A tryptophan sits on a helix of bacterial alkyltransferase-like protein 1, in a site it shares with tyrosines and positively charged side chains. That site is our target, and the binder is a 118-residue nanobody. Every structure and binding effect here is inferred by computation, not observed in an experiment.

Target sequence: MSVYNTIYEIVYQVPWGKVATYGQIAELANLGQKARLVGYALYKIPLETTEIPWHRVINAKGEISHSIWRKGTDYLQRSRLESEGIQFNSQGKINLSEYLWKPPV

Starting nanobody: QVKLEESGGGLVQAGGSLRLSCAASGRIDDSYLMGWFRQTPGKERELVAAISYEGDFIHYADSVKGRFTISRDNAKSTVYLQMNSLKPEDTAVYYCAALDILSDKDYWGPGTQVTVSS

Modelled complex:
Amino acid sequence: MSVYNTIYEIVYQVPWGKVATYGQIAELANLGQKARLVGYALYKIPLETTEIPWHRVINAKGEISHSIWRKGTDYLQRSRLESEGIQFNSQGKINLSEYLWKPPV
Amino acid sequence: QVKLEESGGGLVQAGGSLRLSCAASGRIDDSYLMGWFRQTPGKERELVAAISYEGDFIHYADSVKGRFTISRDNAKSTVYLQMNSLKPEDTAVYYCAALDILSDKDYWGPGTQVTVSS
């Protein structure tokens, strides 16, 4: 199984209304300090047609990416998170103590 | 920190070809997505093509699919854009760019002009 498929299976487990960080996904996939591989795997997803909940993966600061590399999908990501009841504060951050996924051991 | 420098731009007839090169210096590793953007005056930069460090992910804008090919040579820290079947609409400044996907920081070259005459 490719490392990307392992990442996708873990991202699939992030529940509705919760978020996970790139580092958290990487740790669960046994990638150690290679959280960047999570970023690559998520960049490869056909965002409009996928069933993978890529929108639930954010950085360790509670932020979504606004990079133009993501083809303007920051609006879509925020819209999907808000539809799941996740709130952004006035600085555009998500409170990780409230929304971070706590996966089973 | 990453420094990027483009070369290979210039004037070309419609239907012709150009190959852009982007030399990267600094710490380039498997955390970086590399690519090309272009910009015409008064418009936002648009992504033209992107390639992952390992080359297993490649993306093209719809307007260039089938005409442009992105590639990389990691031993030379260089990314290439082969542009074939050029059209006047491809006239723009082309920027090499790198994204550190972990930090979400991007880096930009100074740009190289491509002009396609009809």

Numbering is sequential along each chain, with no antibody scheme. At the start, the target's Trp69 meets the nanobody's framework and two of its binding loops, CDR1 and CDR3, while CDR2 lies against the target's Tyr40, Tyr43 and Lys44. Each round makes substitutions in the baseline, the best design so far.

## Round 1: Leu99

The first substitution is tryptophan in place of Leu99, a CDR3 residue resting on the target's Trp69. It appears beneficial to predicted binding and enters the baseline. Trp99 keeps that contact and also reaches the target's Tyr43, Ser67 and Arg70, while binder Leu102 picks up target Tyr22. The broad indole ring probably fills space that leucine leaves open.

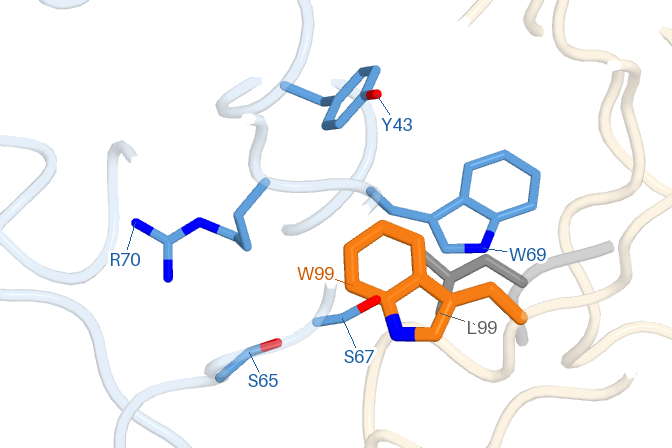
Tryptophan (orange) in place of Leu99 (gray), with the target's Tyr43, Ser67, Trp69 and Arg70 in blue. These views use one predicted model apiece and draw its polar contacts as dashes; the text follows the consensus of the predictions, so the two can differ.

## Round 2: Asp30, Met34, Asp56, His59

This round puts asparagine in place of Asp30, isoleucine in place of both Met34 and Asp56, and valine in place of His59. On the target, Arg36 has a salt bridge and backbone hydrogen bond with binder Asp30. Binder Met34 grazes target Trp69, Asp56 grazes target Tyr4 and Leu37, and His59 leans on target Tyr43.

With these on the binder, predicted binding is up, and all four carry forward. Asn30 and Ile56 make no steady contact, Ile34 and Val59 keep their predecessors' partners, and binder Ala50 gains target Trp69. These contacts don't clearly explain the gain, and no one substitution can claim it.

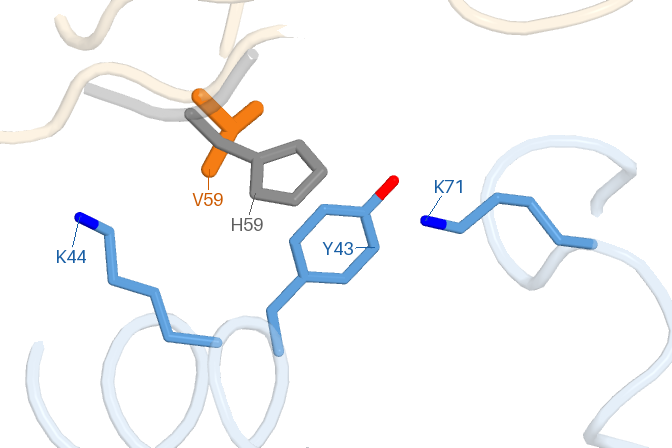
Valine in place of His59, with the target's Tyr43, Lys44 and Lys71.

## Round 3: Leu33

Next comes lysine in place of Leu33, which sits in CDR1 against the target's Tyr40 and Trp69. Applied to the baseline, it strongly disfavors predicted binding and is dropped. No reliable bound arrangement emerges, perhaps because burying a charge between these rings is costly.

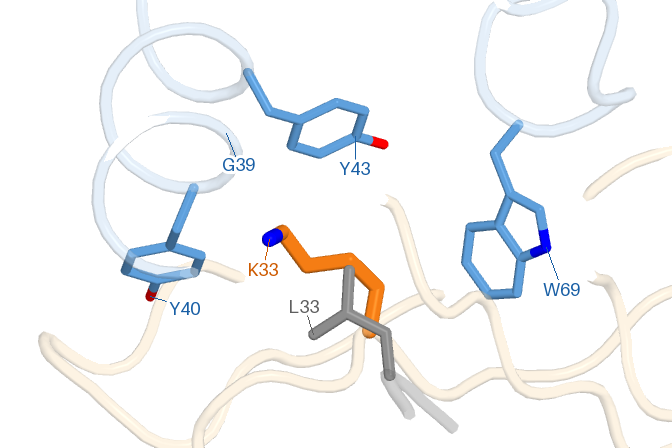
Lysine in place of Leu33, with the target's Tyr40, Tyr43 and Trp69.

## Round 4: Ile34

Let's talk about valine in place of Ile34, a CDR1 residue that only brushes the target's Trp69. Predicted binding hardly changes, and Ile34 stays. Valine makes the same light contact, suggesting that the missing carbon does little. The target's Arg36 trades its bonds with binder Ser31 and Asp100 for a salt bridge with binder Glu54.

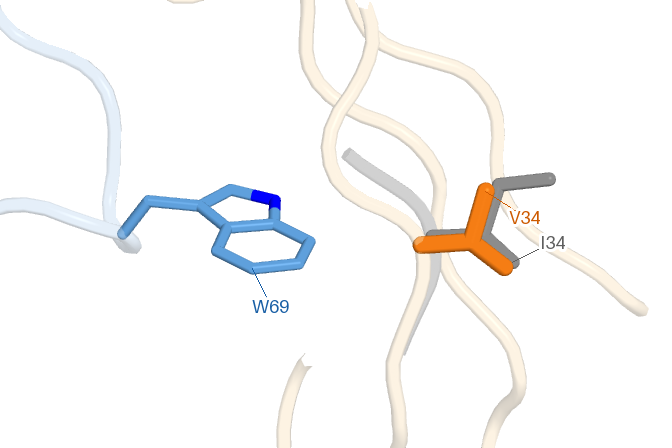
Valine in place of Ile34, with the target's Trp69.

## Round 5: Gly35, Phe57, Asp100, Asp106

Here we have valine in place of Gly35, alanine in place of Phe57, serine in place of Asp100 and tyrosine in place of Asp106. Phe57 covers the target's Tyr40, Tyr43 and Lys44, and Asp100 pairs with its Arg36. Gly35 and Asp106 skim target Trp69, and Asp106 also skims target Ser67.

The set appears highly detrimental to predicted binding and is discarded. It yields no trustworthy complex. Losing both an aromatic ring and a salt bridge is a plausible cause, though the effects can't be separated.

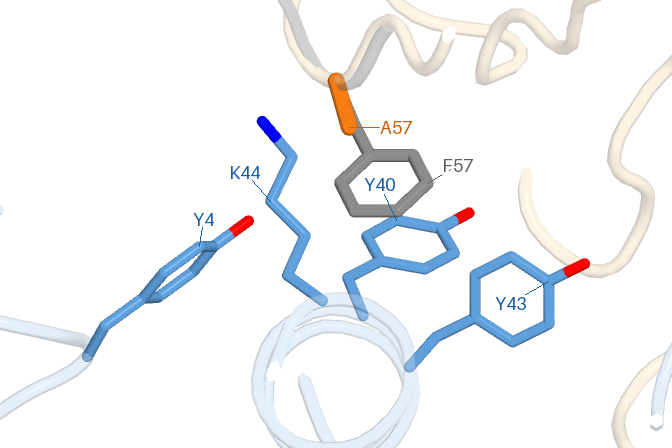
Alanine in place of Phe57, laid onto the earlier design's pose, with the target's Tyr40, Tyr43 and Lys44.

## Round 6: Asp29, Asn30, Trp99, Asp106

This variant has phenylalanine in place of Asp29, aspartate in place of Asn30, leucine in place of Trp99 and glutamate in place of Asp106. Asp29 and Asn30 lack steady partners, Trp99 spans the target's Tyr43, Ser67, Trp69 and Arg70, and Asp106 grazes its Ser67 and Trp69.

Computed binding is down against the baseline, which stands. Leu99 reaches only target Trp69, reversing round 1. That loss may outweigh new hydrogen bonds from Asp30 to target Tyr40 and from Glu106 to target Ser67.

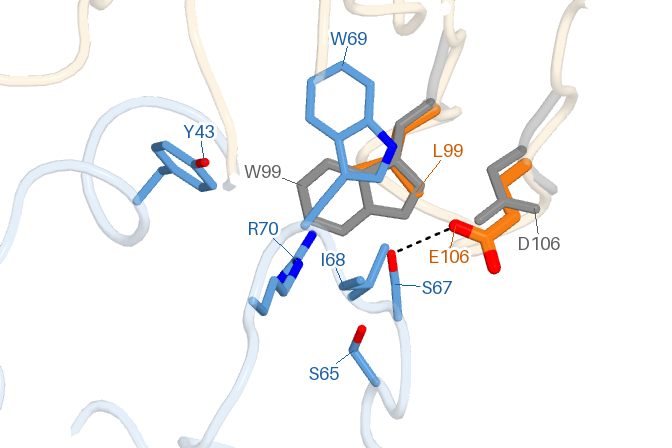
Leucine in place of Trp99 and glutamate in place of Asp106, with the target's Tyr43, Ser67, Trp69 and Arg70.

## Round 7: Ser31, Gly35, Ser103, Asp104

Now it's asparagine in place of Ser31, alanine in place of Gly35, threonine in place of Ser103 and glycine in place of Asp104. Ser31 has a backbone hydrogen bond with target Arg36, Gly35 brushes target Trp69, Ser103 has no steady partner, and Asp104 hydrogen-bonds to target Ser65.

Applied to the baseline, the group disfavors modelled binding and is set aside. Asn31 still holds target Arg36, but Gly104 only skims the surface, and binder Leu33 and Leu47 lose target Trp69 as Ala35 meets it. Either shift could contribute.

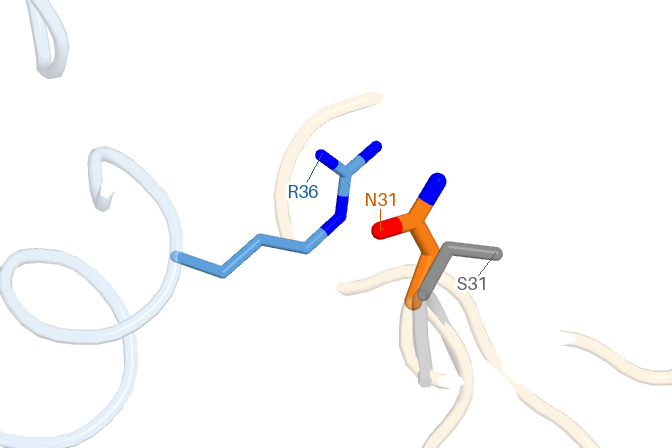
Asparagine in place of Ser31, with the target's Arg36.

## Round 8: Leu33

Consider proline in place of Leu33, the neighbor of the target's Tyr40 and Trp69. It is predicted to hurt binding badly, so leucine stays. Pro33 keeps Tyr40 but loses Trp69, as does binder Leu47. Proline's short ring and constrained backbone probably reshape the surface that receives the tryptophan.

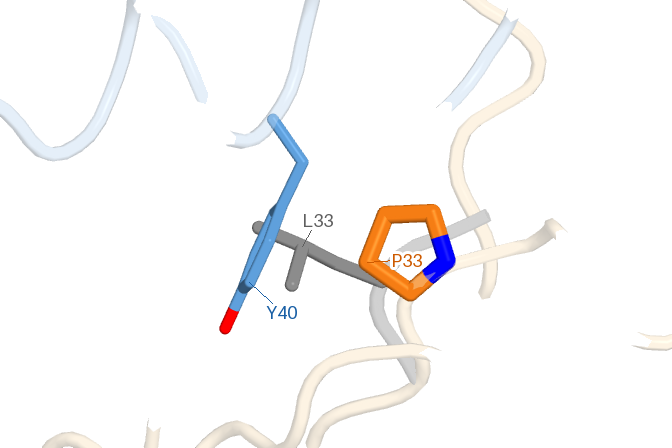
Proline in place of Leu33, with the old binder laid onto the new pose beside the target's Tyr40.

## Round 9: Asn30

This substitution is tryptophan in place of Asn30, a CDR1 residue with no lasting target contact. It appears very detrimental to computed binding and isn't kept. Trp30 gains backbone hydrogen bonds with the target's Arg36 and Tyr40, but binder Ser31 and Asp100 lose their bonds to Arg36, and binder Ile58 its bond to target Lys44. Accommodating the ring may displace better interactions.

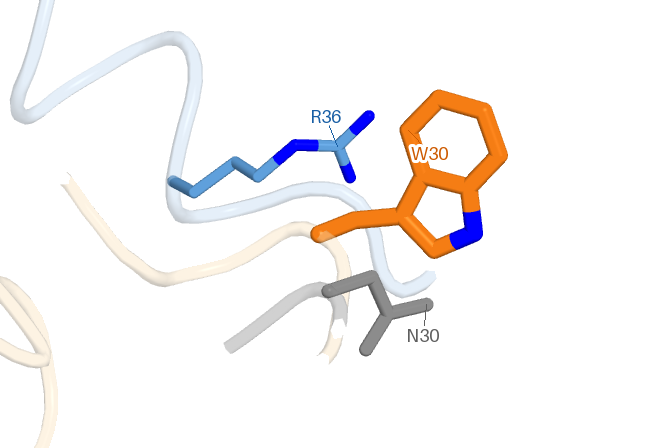
Tryptophan in place of Asn30, with the target's Arg36.

## Round 10: Leu102

Arginine goes in place of Leu102, a CDR3 residue nestled against the target's Tyr22, Ala35 and Arg36. With it on the binder, predicted binding is far down, and the baseline holds. There is no convincing docked structure. A likely reason is that a positive charge beside target Arg36 replaces nonpolar packing.

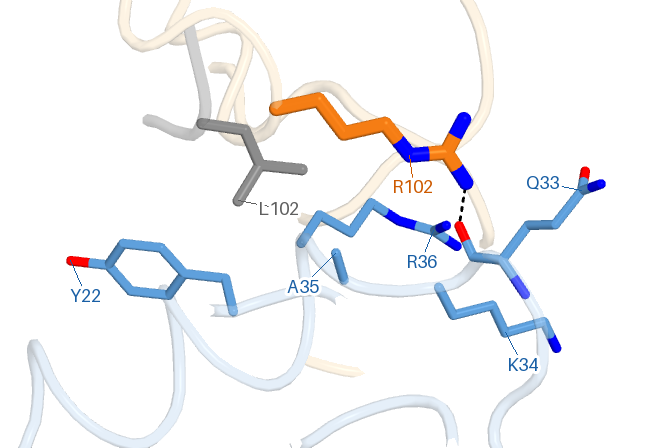
Arginine in place of Leu102, with the target's Tyr22, Lys34, Ala35 and Arg36.

## Round 11: Ile34, Ile101, Leu102, Asp106

This round combines valine in place of Ile34, threonine in place of Ile101, tryptophan in place of Leu102 and methionine in place of Asp106. Ile101 lies on the target's Gly39 and Leu102 on its Tyr22, Ala35 and Arg36, while the others make glancing contacts.

Applied to the baseline, the combination heavily disfavors predicted binding and is dropped. No dependable complex results. Threonine may be too polar or tryptophan too bulky, though neither is tested alone. Valine by itself is about neutral in round 4.

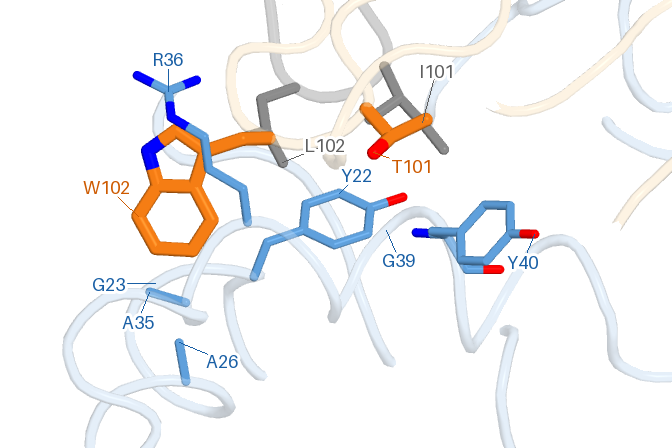
Tryptophan in place of Leu102 and threonine in place of Ile101, with the target's Tyr22, Ala35, Arg36 and Gly39.

## Round 12: Asp104

Let's talk about threonine in place of Asp104, which touches and hydrogen-bonds to the target's Ser65 from CDR3. It is predicted to help binding and joins the baseline. Thr104 gives up the hydrogen bond but rests against both Ser65 and His66 of the target. Binder Leu102 gains a backbone hydrogen bond with target Asn59, while binder Arg45 leaves target Ile68. A neutral, branched side chain may seat CDR3 better here.

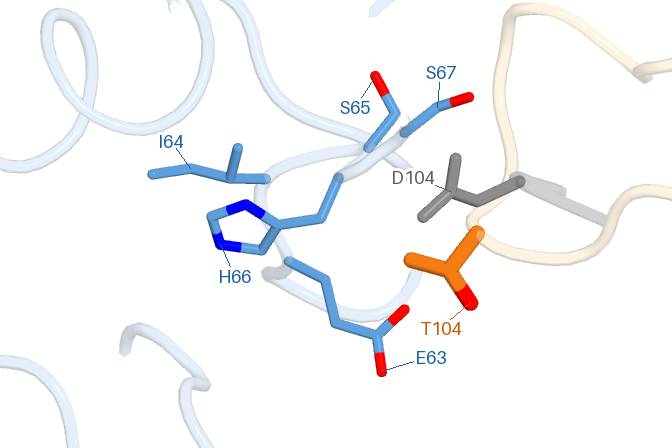
Threonine in place of Asp104, with the target's Glu63, Ser65 and His66.

## Round 13: Ala97

Next is tyrosine in place of Ala97, which meets the target's Trp69 at the base of CDR3. It appears severely detrimental to modelled binding, so alanine remains. The nanobody can't be placed with confidence, probably because tyrosine takes up room that Trp69 needs.

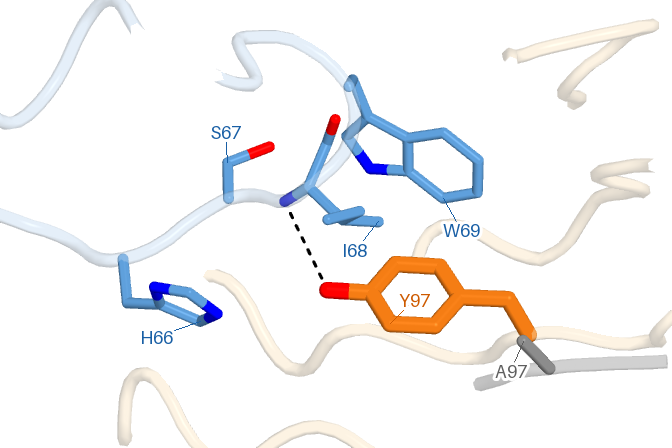
Tyrosine in place of Ala97, with the target's Ser67, Ile68 and Trp69.

## Round 14: Leu33

Aspartate goes in place of Leu33, against the target's Tyr40 and Trp69. With it on the binder, predicted binding falls far below the baseline, which is retained. Asp33 hydrogen-bonds to both residues and forms a salt bridge with target Arg36, yet binder Phe37 and Leu47 lose Trp69. The new bonds probably can't repay the lost packing and the cost of stripping water from a carboxylate.

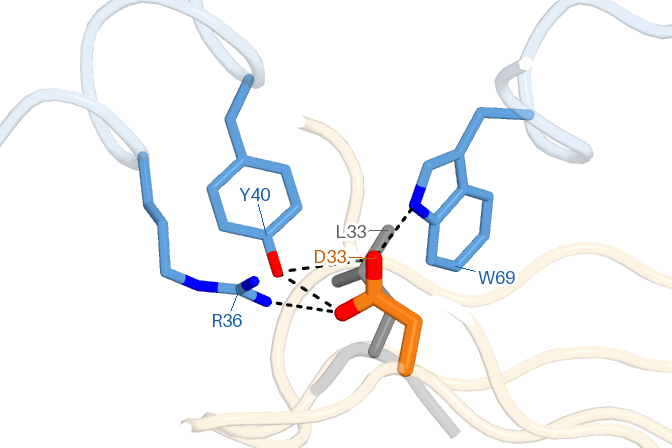
Aspartate in place of Leu33, with the target's Arg36, Tyr40 and Trp69.

## Round 15: Ile101

Here it's valine in place of Ile101, a CDR3 residue now lying across the target's Gly39, Tyr40 and Tyr43. Applied to the baseline, it disfavors computed binding and isn't adopted. Val101 keeps a backbone hydrogen bond with target Ser65 but misses Tyr43, and target Arg36 switches from binder Ser31 and Asp100 to Glu54. Isoleucine's extra reach seems useful.

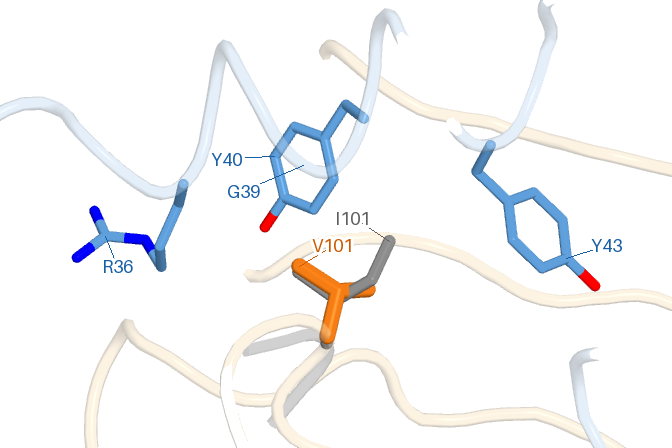
Valine in place of Ile101, with the target's Arg36, Gly39, Tyr40 and Tyr43.

## Round 16: Ile58

Take leucine in place of Ile58, a CDR2 residue with a backbone hydrogen bond to the target's Lys44. It isn't expected to change binding appreciably, and the baseline keeps isoleucine. The bond survives, presumably because it doesn't depend on this side chain.

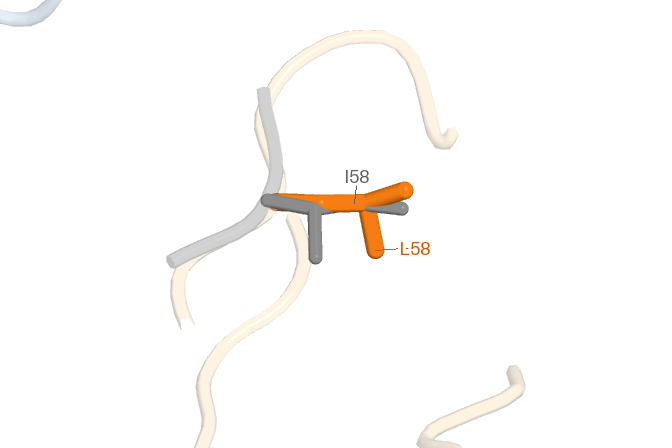
Leucine in place of Ile58, with no target residue near enough to draw.

## Round 17: Leu33, Val59, Trp99, Asp106

This variant carries isoleucine in place of Leu33, glutamine in place of Val59, serine in place of Trp99 and leucine in place of Asp106. Leu33 touches the target's Tyr40 and Trp69, Val59 its Tyr43 and Lys44, and Trp99 its Tyr43, Ser67, Trp69 and Arg70. Asp106 skims target Ser67 through Trp69.

The set appears strongly detrimental to predicted binding and is discarded. Ile33 keeps its partners and Leu106 meets target Ile68, but Ser99 and Gln59 both lose target Tyr43. Shrinking position 99 is a reasonable suspect, though it isn't isolated here.

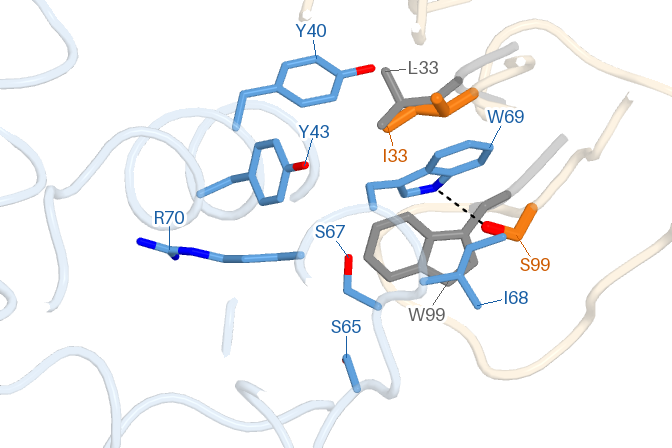
Serine in place of Trp99 and isoleucine in place of Leu33, with the target's Tyr40, Tyr43 and Trp69.

## Round 18: Asp100

Asparagine goes in place of Asp100, CDR3's salt-bridge partner for the target's Arg36. With it on the binder, predicted binding is sharply down, and the baseline stands. No credible complex emerges. Since the shape is similar, the lost charge is the likely cause. The bridge alone may not explain it, however, as round 4 loses that contact at little cost while keeping the aspartate.

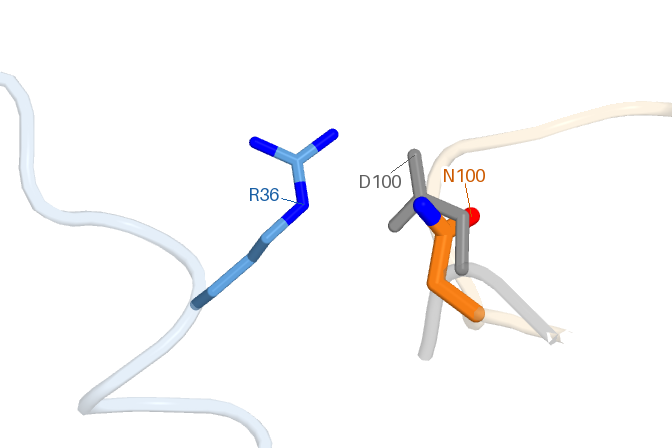
Asparagine in place of Asp100, laid onto the earlier design's pose, with the target's Arg36.

## Round 19: Trp99

Now comes histidine in place of Trp99, which contacts the target's Tyr43, Ser67, Trp69 and Arg70. Applied to the baseline, it greatly disfavors predicted binding and is dropped. His99 keeps both aromatic partners and hydrogen-bonds to Tyr43, but loses Ser67 and Arg70. Like leucine and serine, it seems too small to span this patch.

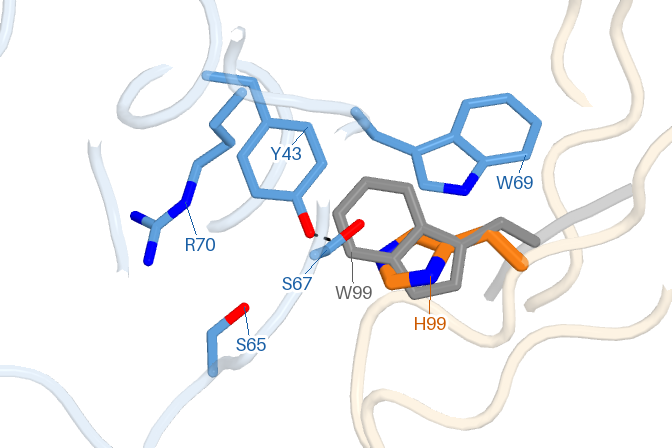
Histidine in place of Trp99, with the target's Tyr43, Ser67, Trp69 and Arg70.

## What this target wants

The best design carries the substitutions from rounds 1, 2 and 12: Asn30, Ile34, Ile56, Val59, Trp99 and Thr104. It is predicted to bind far better than the start, with moderate confidence in the modelled interface.

Final nanobody: QVKLEESGGGLVQAGGSLRLSCAASGRIDNSYLIGWFRQTPGKERELVAAISYEGIFIVYADSVKGRFTISRDNAKSTVYLQMNSLKPEDTAVYYCAAWDILSTKDYWGPGTQVTVSS

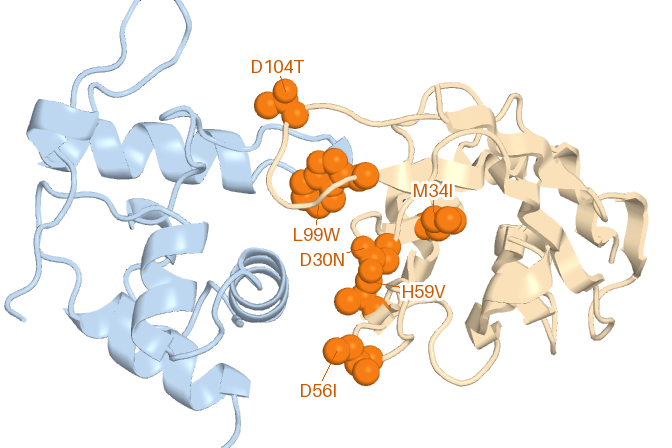
The final complex, with the target pale blue, the binder pale orange and side chains that differ from the start as orange spheres.

The predictions favor a nonpolar cradle for the target's Trp69, built from binder Leu33, Phe37, Leu47, Ala50, Ala97 and Trp99. Size matters within it: tryptophan does best of the residues tried at 99, while small alanine suits 97. Along the target helix bearing Tyr40 and Tyr43, binder Phe57, Val59 and Ile101 supply more packing, with isoleucine preferred to valine at 101.

Near the target's Arg36, the predictions favor a negative charge at binder position 100 and leucine at 102. Against its Ser65 and His66, they prefer threonine to aspartate at binder position 104. Binder positions 34 and 58 tolerate the conservative swaps tried.

They argue against a charge or proline at binder position 33, bulky rings at 30 or 97, and arginine at 102. They also warn against trading well-fitted nonpolar packing for extra hydrogen bonds.